Student: The target is an IDEAL domain-containing protein from Savagea: MENKYFYKQLPTTAQRQFQEETNQLLSDIYTDLFLQSVHQEQTIARIERLIDQALDDRDVEAFQQYSELLGTLEKE

The starting antibody Fv, numbered sequentially along each chain, is: VH: EVQLVESGGGLVQPGGSLRLSCAASGFTDSVSTMHWVRQAPGKGLEWVASIVTYIDITYYADSVKGRFTISADTSKNTAYLQMNSLRAEDTAVYYCARSERKGSSFYYMDYWGQGTLVTVSS VL: DIQMTQSPSSLSASVGDRVTITCRASQSIYNRLAWYQQKPGKAPKLLIYSASTLQSGVPSRFSGSRSGTDFTLTISSLQPEDFATYYCQQSKGYRWTFGQGTKVEIK

Predicted starting complex, target first:
């Protein structure tokens, strides 16, 4: 029996286990990508709110500081 | 009603100067970004300069930096573009535009004037 | 500088057609992209901002989407008033760059 066909020749129960493990890995990957996306959006939203506050206060230095930070995050 | 009206365009010789005005009316008094965007005959849109009003932070396209100066007089709700050392390639319709402050749309041009023509020709 | 490559340069379509226009950014601009419509002799009009958010008063047949650095404007069913030139524009880093435009003509 050749090793490169191991999963193909397994009993039906073992094939089910490999499929379940694969599905769990895919689910974990999608969850991690979603959380990264949500975190980036929340961080950007917080910095935009700081920019809005700097504009309300007419604070040139704060505006420039937060705007530069936002540009760094958006490069990623 | 909100409105942006450009003025000051005309015919000028190369090396000359011209000052454009953009009068804004009907907007609430708040920090905004005013823009100048030009369009050469038969060509696409090209950003020229922007100013964040009240704090007077300015930004320029590389093609006009050192020659053009954007400014704003918030007491008159008017933005200006001083254009010096004009060249034939500066010939275009110059639009005034405004970014109203509403979250991330602060940097998008949601109001536009009708444009003023600048012709640089011998 | 961030380059915006817009395609196609022009297209011909009939009323009722689904129209798709694409812009590609030379680097990541996050969702800092807007779409404008311009008719001859008129100023541009904002259609979509933040890649996919519809500007107030713009018909729902217009939509925008993002996939990485590729951005798409879609008109689901072209109307007679939609024959115009469309521009994308990025605003990352307080430098505004327009694509070269796409002219949508009646077939």
């Amino acid at each position: 029996m050749e090793n490169k066909y191991f999963y193909k020749q397994l009993p039906t129960t073992a094939q089910r286990q490999f499929q379940e493990e694969t599905n769990q890995l895919l689910s974990d990957i999608y969850t991690d990508l979603f959380l990264q996306s949500v975190h980036q959006e929340q961080t950007i939203a917080r910095i935009e709110r700081l920019i809005d506050q700097a504009l309300d206060d007419r604070d040139v230095e704060a505006f420039q500081q937060y705007s530069e930070l936002l540009g760094t995050l958006e490069k990623e | 009603e909100v409105q942006l009206v450009e003025s000051g365009g005309g015919l000028v010789q190369p090396g000359g100067s011209l000052r454009l005005s953009c009068a804004a009316s009907g907007f609430t008094d708040s920090v905004s970004t005013m823009h100048w965007v030009r369009q050469a005959p038969g060509k696409g849109l090209e950003w020229v300069a922007s100013i964040v009003t009240y704090i007077d932070i300015t930004y320029y396209a590389d093609s006009v930096k050192g020659r053009f100066t954007i400014s704003a007089d918030t007491s008159k709700n008017t933005a200006y573009l001083q254009m010096n050392s004009l060249r034939a390639e500066d010939t275009a319709v110059y639009y005034c535009a405004r970014s109203e402050r509403k979250g991330s749309s602060f940097y998008y041009m949601d109001y536009w004037g009708q444009g003023t023509l600048v012709t640089v020709s011998s | 500088d961030i380059q915006m490559t817009q395609s196609p340069s022009s297209l011909s379509a009939s009323v009722g057609d689904r129209v798709t226009i694409t812009c590609r950014a030379s680097q990541s601009i996050y969702n800092r992209l807007a779409w404008y419509q311009q008719k001859p002799g008129k100023a541009p009009k904002l259609l979509i901002y933040s890649a996919s958010t519809l500007q107030s008063g713009v018909p729902s047949r217009f939509s925008g989407s993002r996939s990485g650095t590729d951005f798409t404007l879609t008109i689901s069913s072209l109307q007679p008033e939609d024959f115009a030139t469309y521009y994308c524009q990025q605003s990352k880093g307080y430098r505004w760059t327009f694509g070269q435009g796409t002219k949508v003509e009646i077939k």

Tutor: Every structure and binding outcome here is predicted, not measured.

Student: How does heavy-chain I57W with light-chain Y30M fare?

Tutor: Ile57 rests on target Val60, Phe63 and Gln64, and Tyr30 on target Ile44 and Glu74. The mutant greatly underperforms the starting design in silico, with no reliable pose. Tryptophan may be too bulky, or the tyrosine ring may be missed.

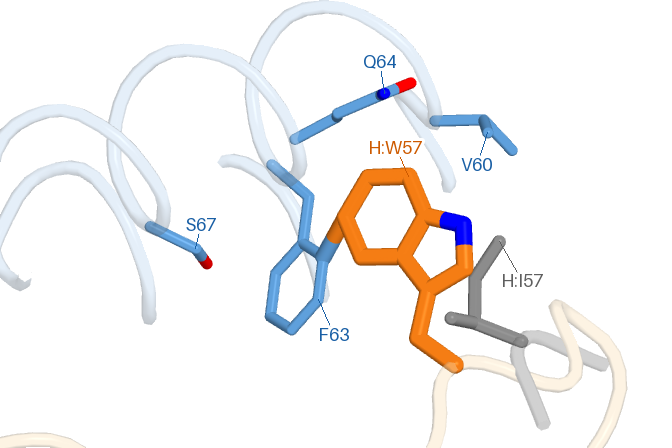
Heavy-chain I57W, with the old side chain gray, the new one orange, and target Val60, Phe63, Gln64 and Ser67 blue. Only one of the repeated predictions is pictured each time, with dashes for its possible hydrogen bonds; the discussion ignores those that don't recur across predictions.

Student: What about heavy-chain R101K with light-chain Y30V?

Tutor: Arg101 forms salt bridges with target Asp52 and Asp56 and touches Leu55; Tyr30 lies against target Ile44 and Glu74. Predicted affinity is lower, and the pose is uncertain. Since lysine keeps the charge, losing the ring seems the likelier cause.

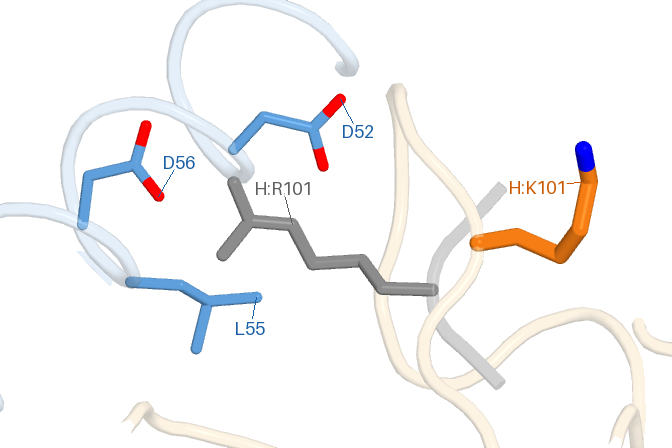
Heavy-chain R101K beside target Asp52, Leu55 and Asp56.

Student: And heavy-chain Y54V/K102R?

Tutor: Tyr54 leans on target Arg58, while Lys102 has no steady partner. This mutant outperforms in silico and becomes the parent. Val54 still meets Arg58, suggesting a ring is unnecessary there, and Arg102 grazes target Asp52. Heavy-chain Ile55 gains target Leu55 and light-chain Tyr30 gains target Gln40, so the binder may sit more snugly.

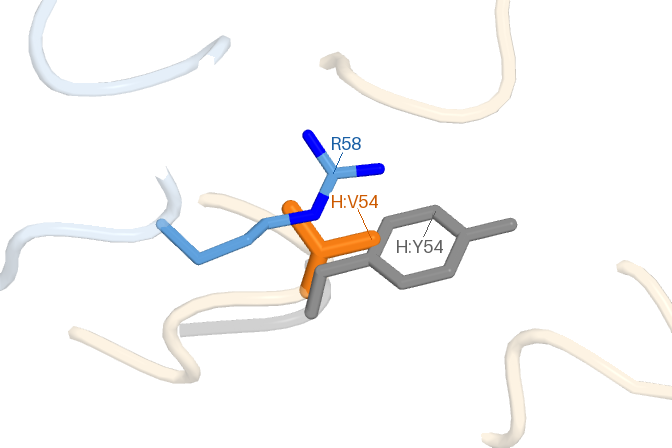
Heavy-chain Y54V beside target Arg58.

Student: What happens with heavy-chain G103T and light-chain R32S?

Tutor: Gly103 brushes target Glu48 and Asp52; Arg32 forms salt bridges with target Glu48 and Glu74. The pair underperforms in silico, without a dependable pose. Serine cannot replace those bridges, a plausible cost, though threonine may contribute.

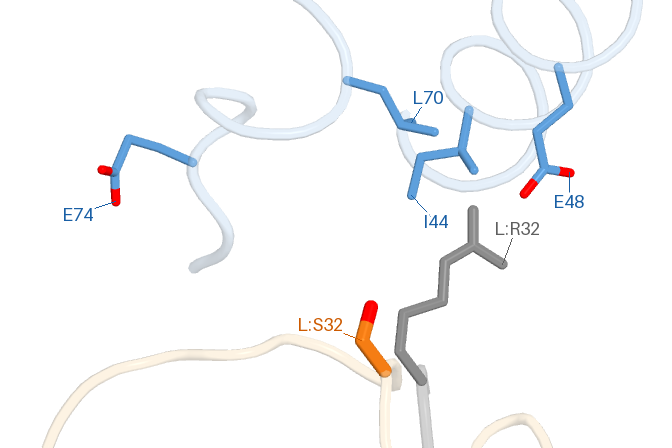
Light-chain R32S among target Ile44, Glu48, Leu70 and Glu74.

Student: How about heavy-chain V31W with light-chain G93N?

Tutor: Val31 contacts target Leu55, and Gly93 skims target Glu74. Predicted affinity is essentially unchanged, so the parent stays. Trp31 keeps Leu55 and hydrogen-bonds to target Asp56, while Asn93 grazes target Gly71. Heavy-chain Val52 loses target Phe63, perhaps cancelling any gain.

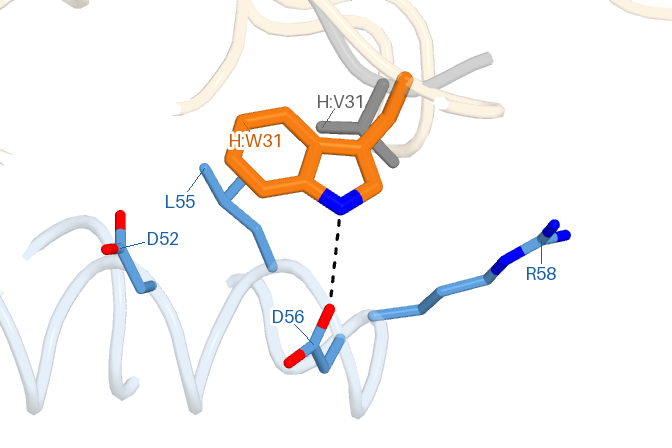
Heavy-chain V31W near target Asp52, Leu55, Asp56 and Arg58.

Student: What does heavy-chain V52F/I55E do?

Tutor: Both original residues touch target Phe63, and Ile55 also meets target Leu55, Arg58 and Val60. Predicted affinity is far lower, and no convincing pose emerges. Burying a charge in this mostly hydrophobic patch is probably costly, and phenylalanine may crowd it.

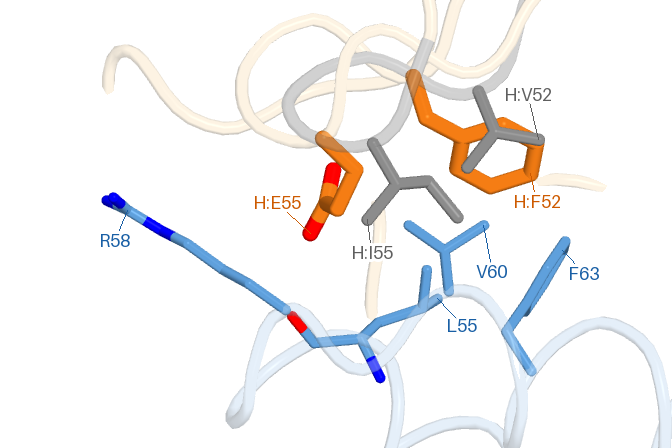
Heavy-chain V52F/I55E with target Leu55, Arg58, Val60 and Phe63.

Student: And heavy-chain V52L with light-chain Y30H?

Tutor: Val52 sits against target Phe63; Tyr30 covers target Gln40, Ile44 and Glu74. In silico, the mutant underperforms and cannot be placed reliably. The smaller, more polar histidine may cover Ile44 poorly, although leucine could share the blame.

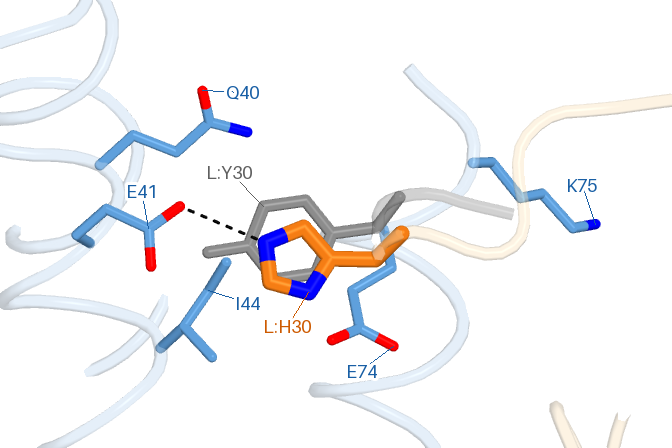
Light-chain Y30H near target Gln40, Glu41, Ile44, Glu74 and Lys75.

Student: What comes of heavy-chain V54E with light-chain R32H?

Tutor: Val54 touches target Arg58, and Arg32 bridges target Glu48 and Glu74. The result is much lower predicted affinity, with no trustworthy pose. Short, mostly neutral histidine probably cannot hold both glutamates, and any attraction between the new Glu54 and target Arg58 seems insufficient to compensate.

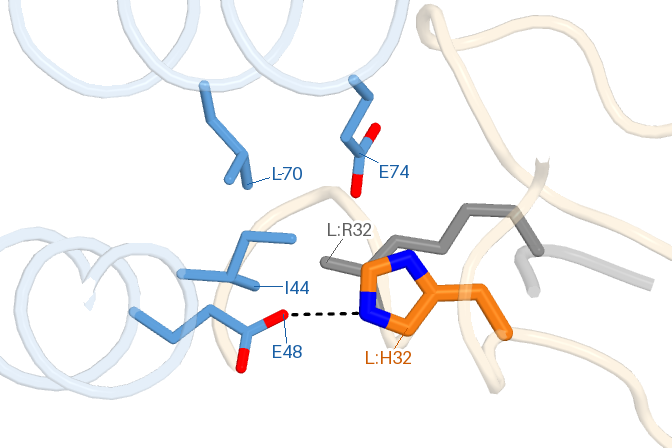
Light-chain R32H among target Ile44, Glu48, Leu70 and Glu74.

Student: How do heavy-chain G103S and light-chain S28L compare?

Tutor: Gly103 lightly contacts target Glu48 and Asp52. Ser28 touches target Lys75 and hydrogen-bonds to the backbone of target Glu76. These replacements underperform in silico, leaving the pose unresolved. Leucine lacks the hydroxyl for that bond, which may matter.

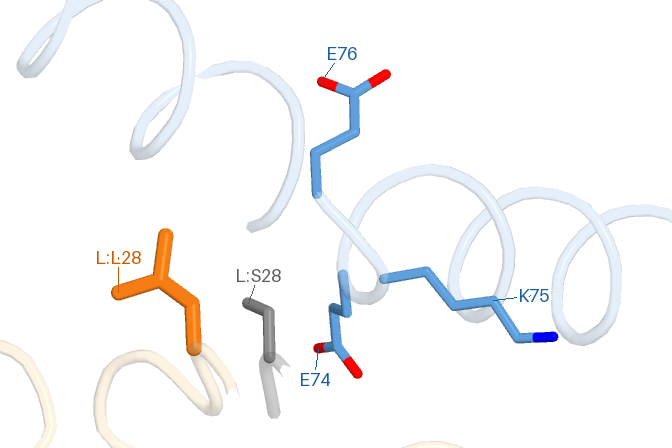
Light-chain S28L beside target Glu74, Lys75 and Glu76.

Student: What about heavy-chain R101I with light-chain Y30F?

Tutor: Arg101 now touches target Leu55 and pairs with Asp56; Tyr30 meets target Gln40, Ile44 and Glu74. Predicted affinity comes out lower. Ile101 keeps Leu55 and heavy-chain Arg102 takes over Asp56, but Phe30 misses Gln40. Heavy-chain Phe106 also loses its packing, and light-chain Lys92 its hydrogen bond. Tyrosine's hydroxyl may help seat the binder, though its effect is not isolated.

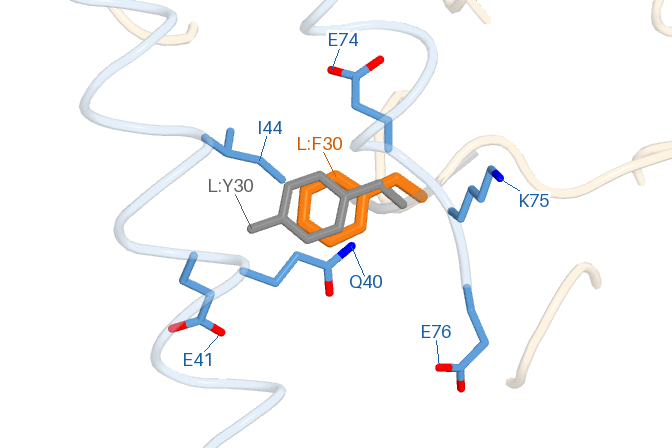
Light-chain Y30F with target Gln40, Glu41, Ile44, Glu74, Lys75 and Glu76.

Student: And heavy-chain F106L with light-chain K92I?

Tutor: Phe106 rests on target Leu55 and Phe63; Lys92 touches target Glu74 and hydrogen-bonds to its backbone. Predicted affinity is higher, and both replacements carry forward. Leu106 retains Leu55, while Ile92 lies against target Glu74 and Lys75. Light-chain Ser28 and Tyr30 gain hydrogen bonds to the Glu74 backbone, possibly securing the target's tail better.

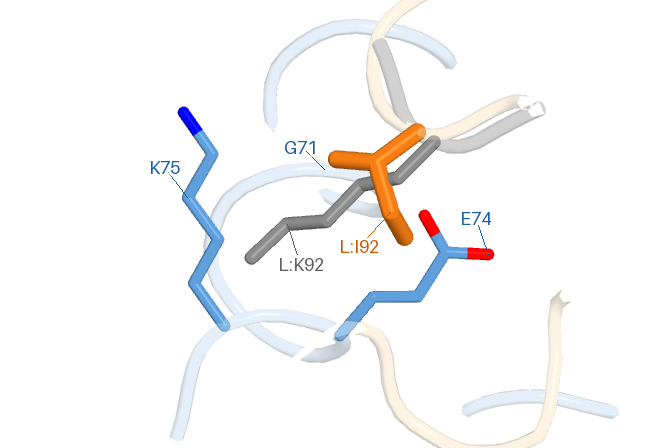
Light-chain K92I beside target Gly71, Glu74 and Lys75.

Student: What follows from heavy-chain G103A with light-chain G93D?

Tutor: Gly103 only grazes target Asp52, and Gly93 has no steady contact. The mutant outperforms in silico, becoming the parent. Ala103 nestles against target Glu48 and Ile51, its backbone hydrogen-bonding to Asp52, while Asp93 forms a salt bridge with target Lys75. These gains apparently outweigh heavy-chain Val52 losing target Phe63 and light-chain Ser28 losing target Glu76.

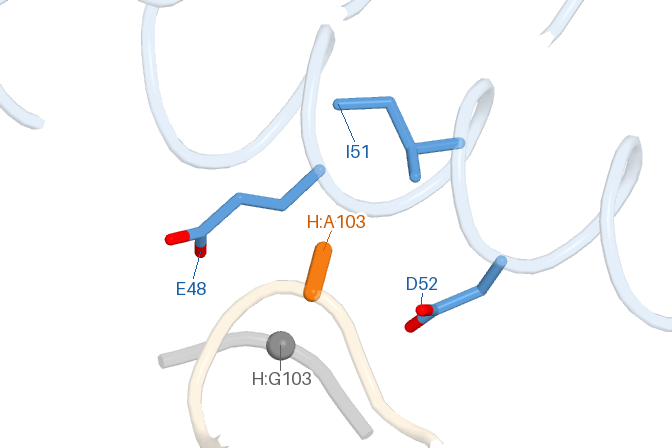
Heavy-chain G103A beside target Glu48, Ile51 and Asp52.

Student: How does light-chain S28T/D93E do?

Tutor: Ser28 bonds to the backbone of target Glu74 and touches target Lys75, which pairs with Asp93. This mutant underperforms by a wide margin in silico. Neither new residue holds a steady contact, and light-chain Tyr30 and Tyr94 lose some of theirs. Each replacement adds just one carbon, suggesting that the geometry here is exacting.

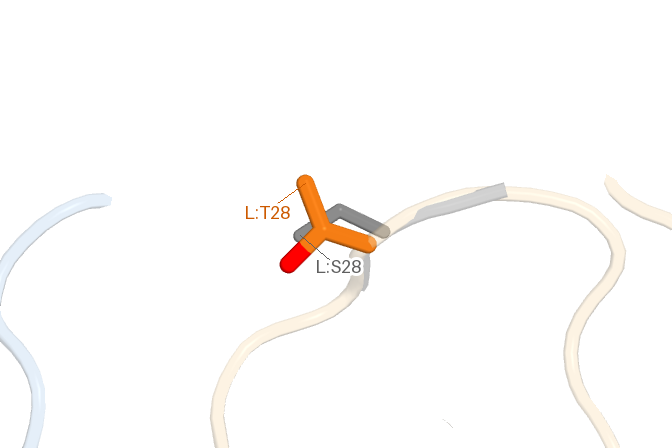
Light-chain S28T, with the old binder laid onto the new pose.

Student: And heavy-chain R102K with light-chain Q27A?

Tutor: Arg102 forms salt bridges with target Asp52 and Asp56; Gln27 skims target Lys75. The mutant roughly matches the parent in silico and is not kept. Lys102 merely brushes Asp52, and Ala27 has no steady partner. The contacts do not explain why losing the bridges costs so little.

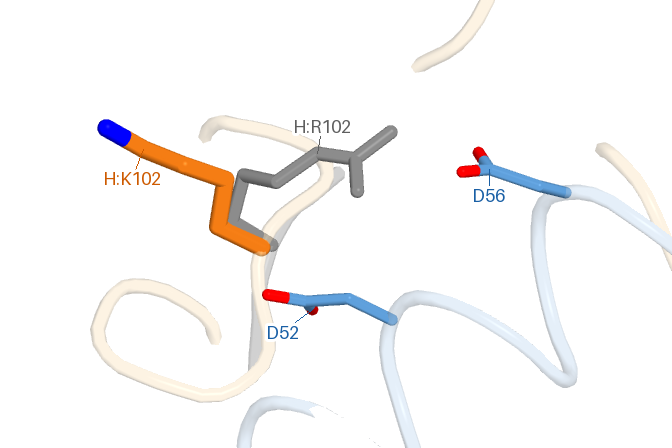
Heavy-chain R102K beside target Asp52 and Asp56.

Student: What happens with heavy-chain I57L/R101S?

Tutor: In this parent, Ile57 contacts target Val60, and Arg101 scarcely reaches target Leu55. Higher predicted affinity makes this mutant the parent. Leu57 lies on target Phe63 and Gln64, while Ser101 grazes Leu55. Heavy-chain Leu106 gains Phe63, and light-chain Ser28 recovers its bond to target Glu76. Better packing around Phe63 may be responsible, with little left to lose at position 101.

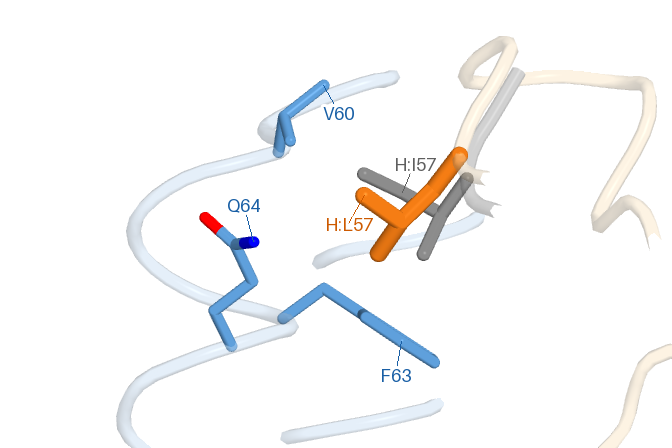
Heavy-chain I57L beside target Val60, Phe63 and Gln64.

Student: How about heavy-chain L106W with light-chain Y94W?

Tutor: Both original residues touch target Phe63, and Tyr94 hydrogen-bonds to target Ser67. Predicted affinity stays about level, and the parent is retained. Trp106 spans target Ile51, Phe63 and Leu70, and heavy-chain Tyr107 gains target Glu74. However, Trp94 loses Ser67 and heavy-chain Arg102 loses its bridge to target Asp52, so the changes may balance.

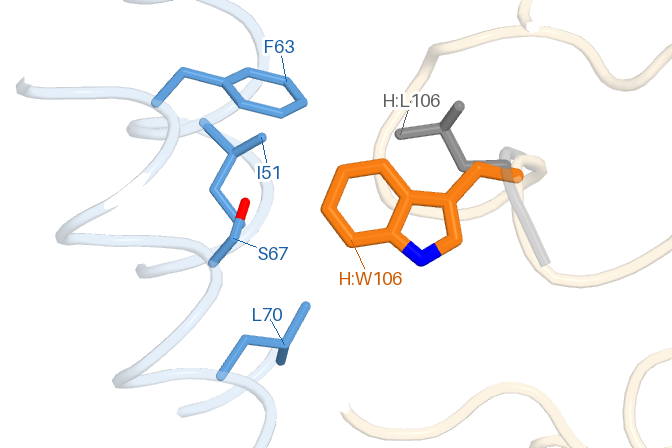
Heavy-chain L106W among target Ile51, Phe63, Ser67 and Leu70.

Student: And heavy-chain I55T/S104T?

Tutor: Ile55 contacts target Leu55, Arg58, Val60 and Phe63; Ser104 brushes target Glu48. The mutant underperforms the parent in silico. Thr55 keeps only Val60 and Phe63, while Thr104 still grazes Glu48. The smaller, more polar residue at 55 probably covers the patch less well.

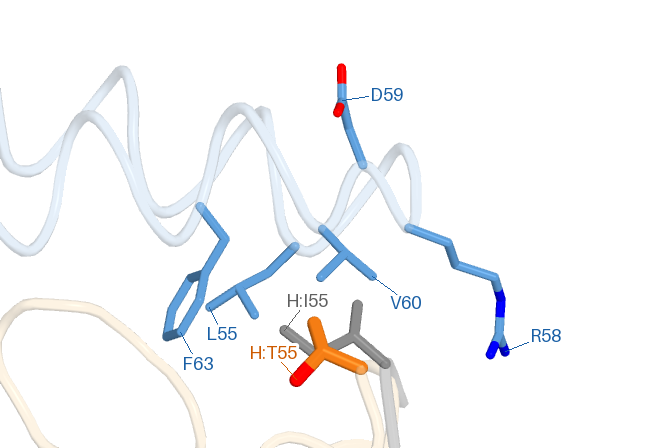
Heavy-chain I55T with target Leu55, Arg58, Asp59, Val60 and Phe63.

Student: Which design is best overall?

Tutor: The one carrying heavy-chain Y54V/I57L/R101S/K102R/G103A/F106L and light-chain K92I/G93D. Its predicted affinity is far higher than the starting design's, and its interface is confidently modelled. Its sequence is: VH: EVQLVESGGGLVQPGGSLRLSCAASGFTDSVSTMHWVRQAPGKGLEWVASIVTVIDLTYYADSVKGRFTISADTSKNTAYLQMNSLRAEDTAVYYCARSESRASSLYYMDYWGQGTLVTVSS VL: DIQMTQSPSSLSASVGDRVTITCRASQSIYNRLAWYQQKPGKAPKLLIYSASTLQSGVPSRFSGSRSGTDFTLTISSLQPEDFATYYCQQSIDYRWTFGQGTKVEIK

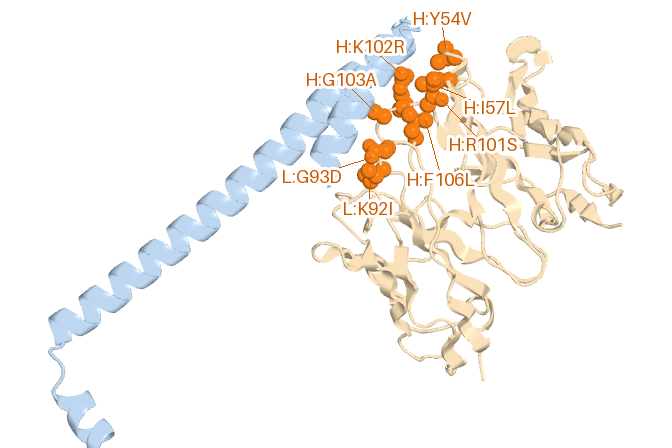
The whole final complex, target pale blue and binder pale orange, with side chains that differ from the start as orange spheres.

Student: What does this target want from a binder?

Tutor: The replacements come in pairs, so individual roles are inferred. On the heavy chain, the predictions favor aliphatic Val54, Ile55, Leu57 and Leu106 over the target patch of Leu55, Arg58, Val60 and Phe63. They also favor small Ala103 against target Glu48 and Ile51. Arg102 faces target Asp52 and Asp56, though lysine appears tolerated.

On the light chain, they favor Arg32 between target Glu48 and Glu74, Tyr30 over target Gln40 and Ile44, and Tyr94 by target Phe63 and Ser67. Small, polar Ser28, hydrophobic Ile92 and acidic Asp93 hold the target's tail around Lys75.

The predictions argue against polar residues at heavy-chain 55, replacing light-chain Tyr30 or Arg32, and enlarging light-chain Ser28 or Asp93. No mutant that adds tryptophan has higher predicted affinity, so fit seems to matter more than bulk.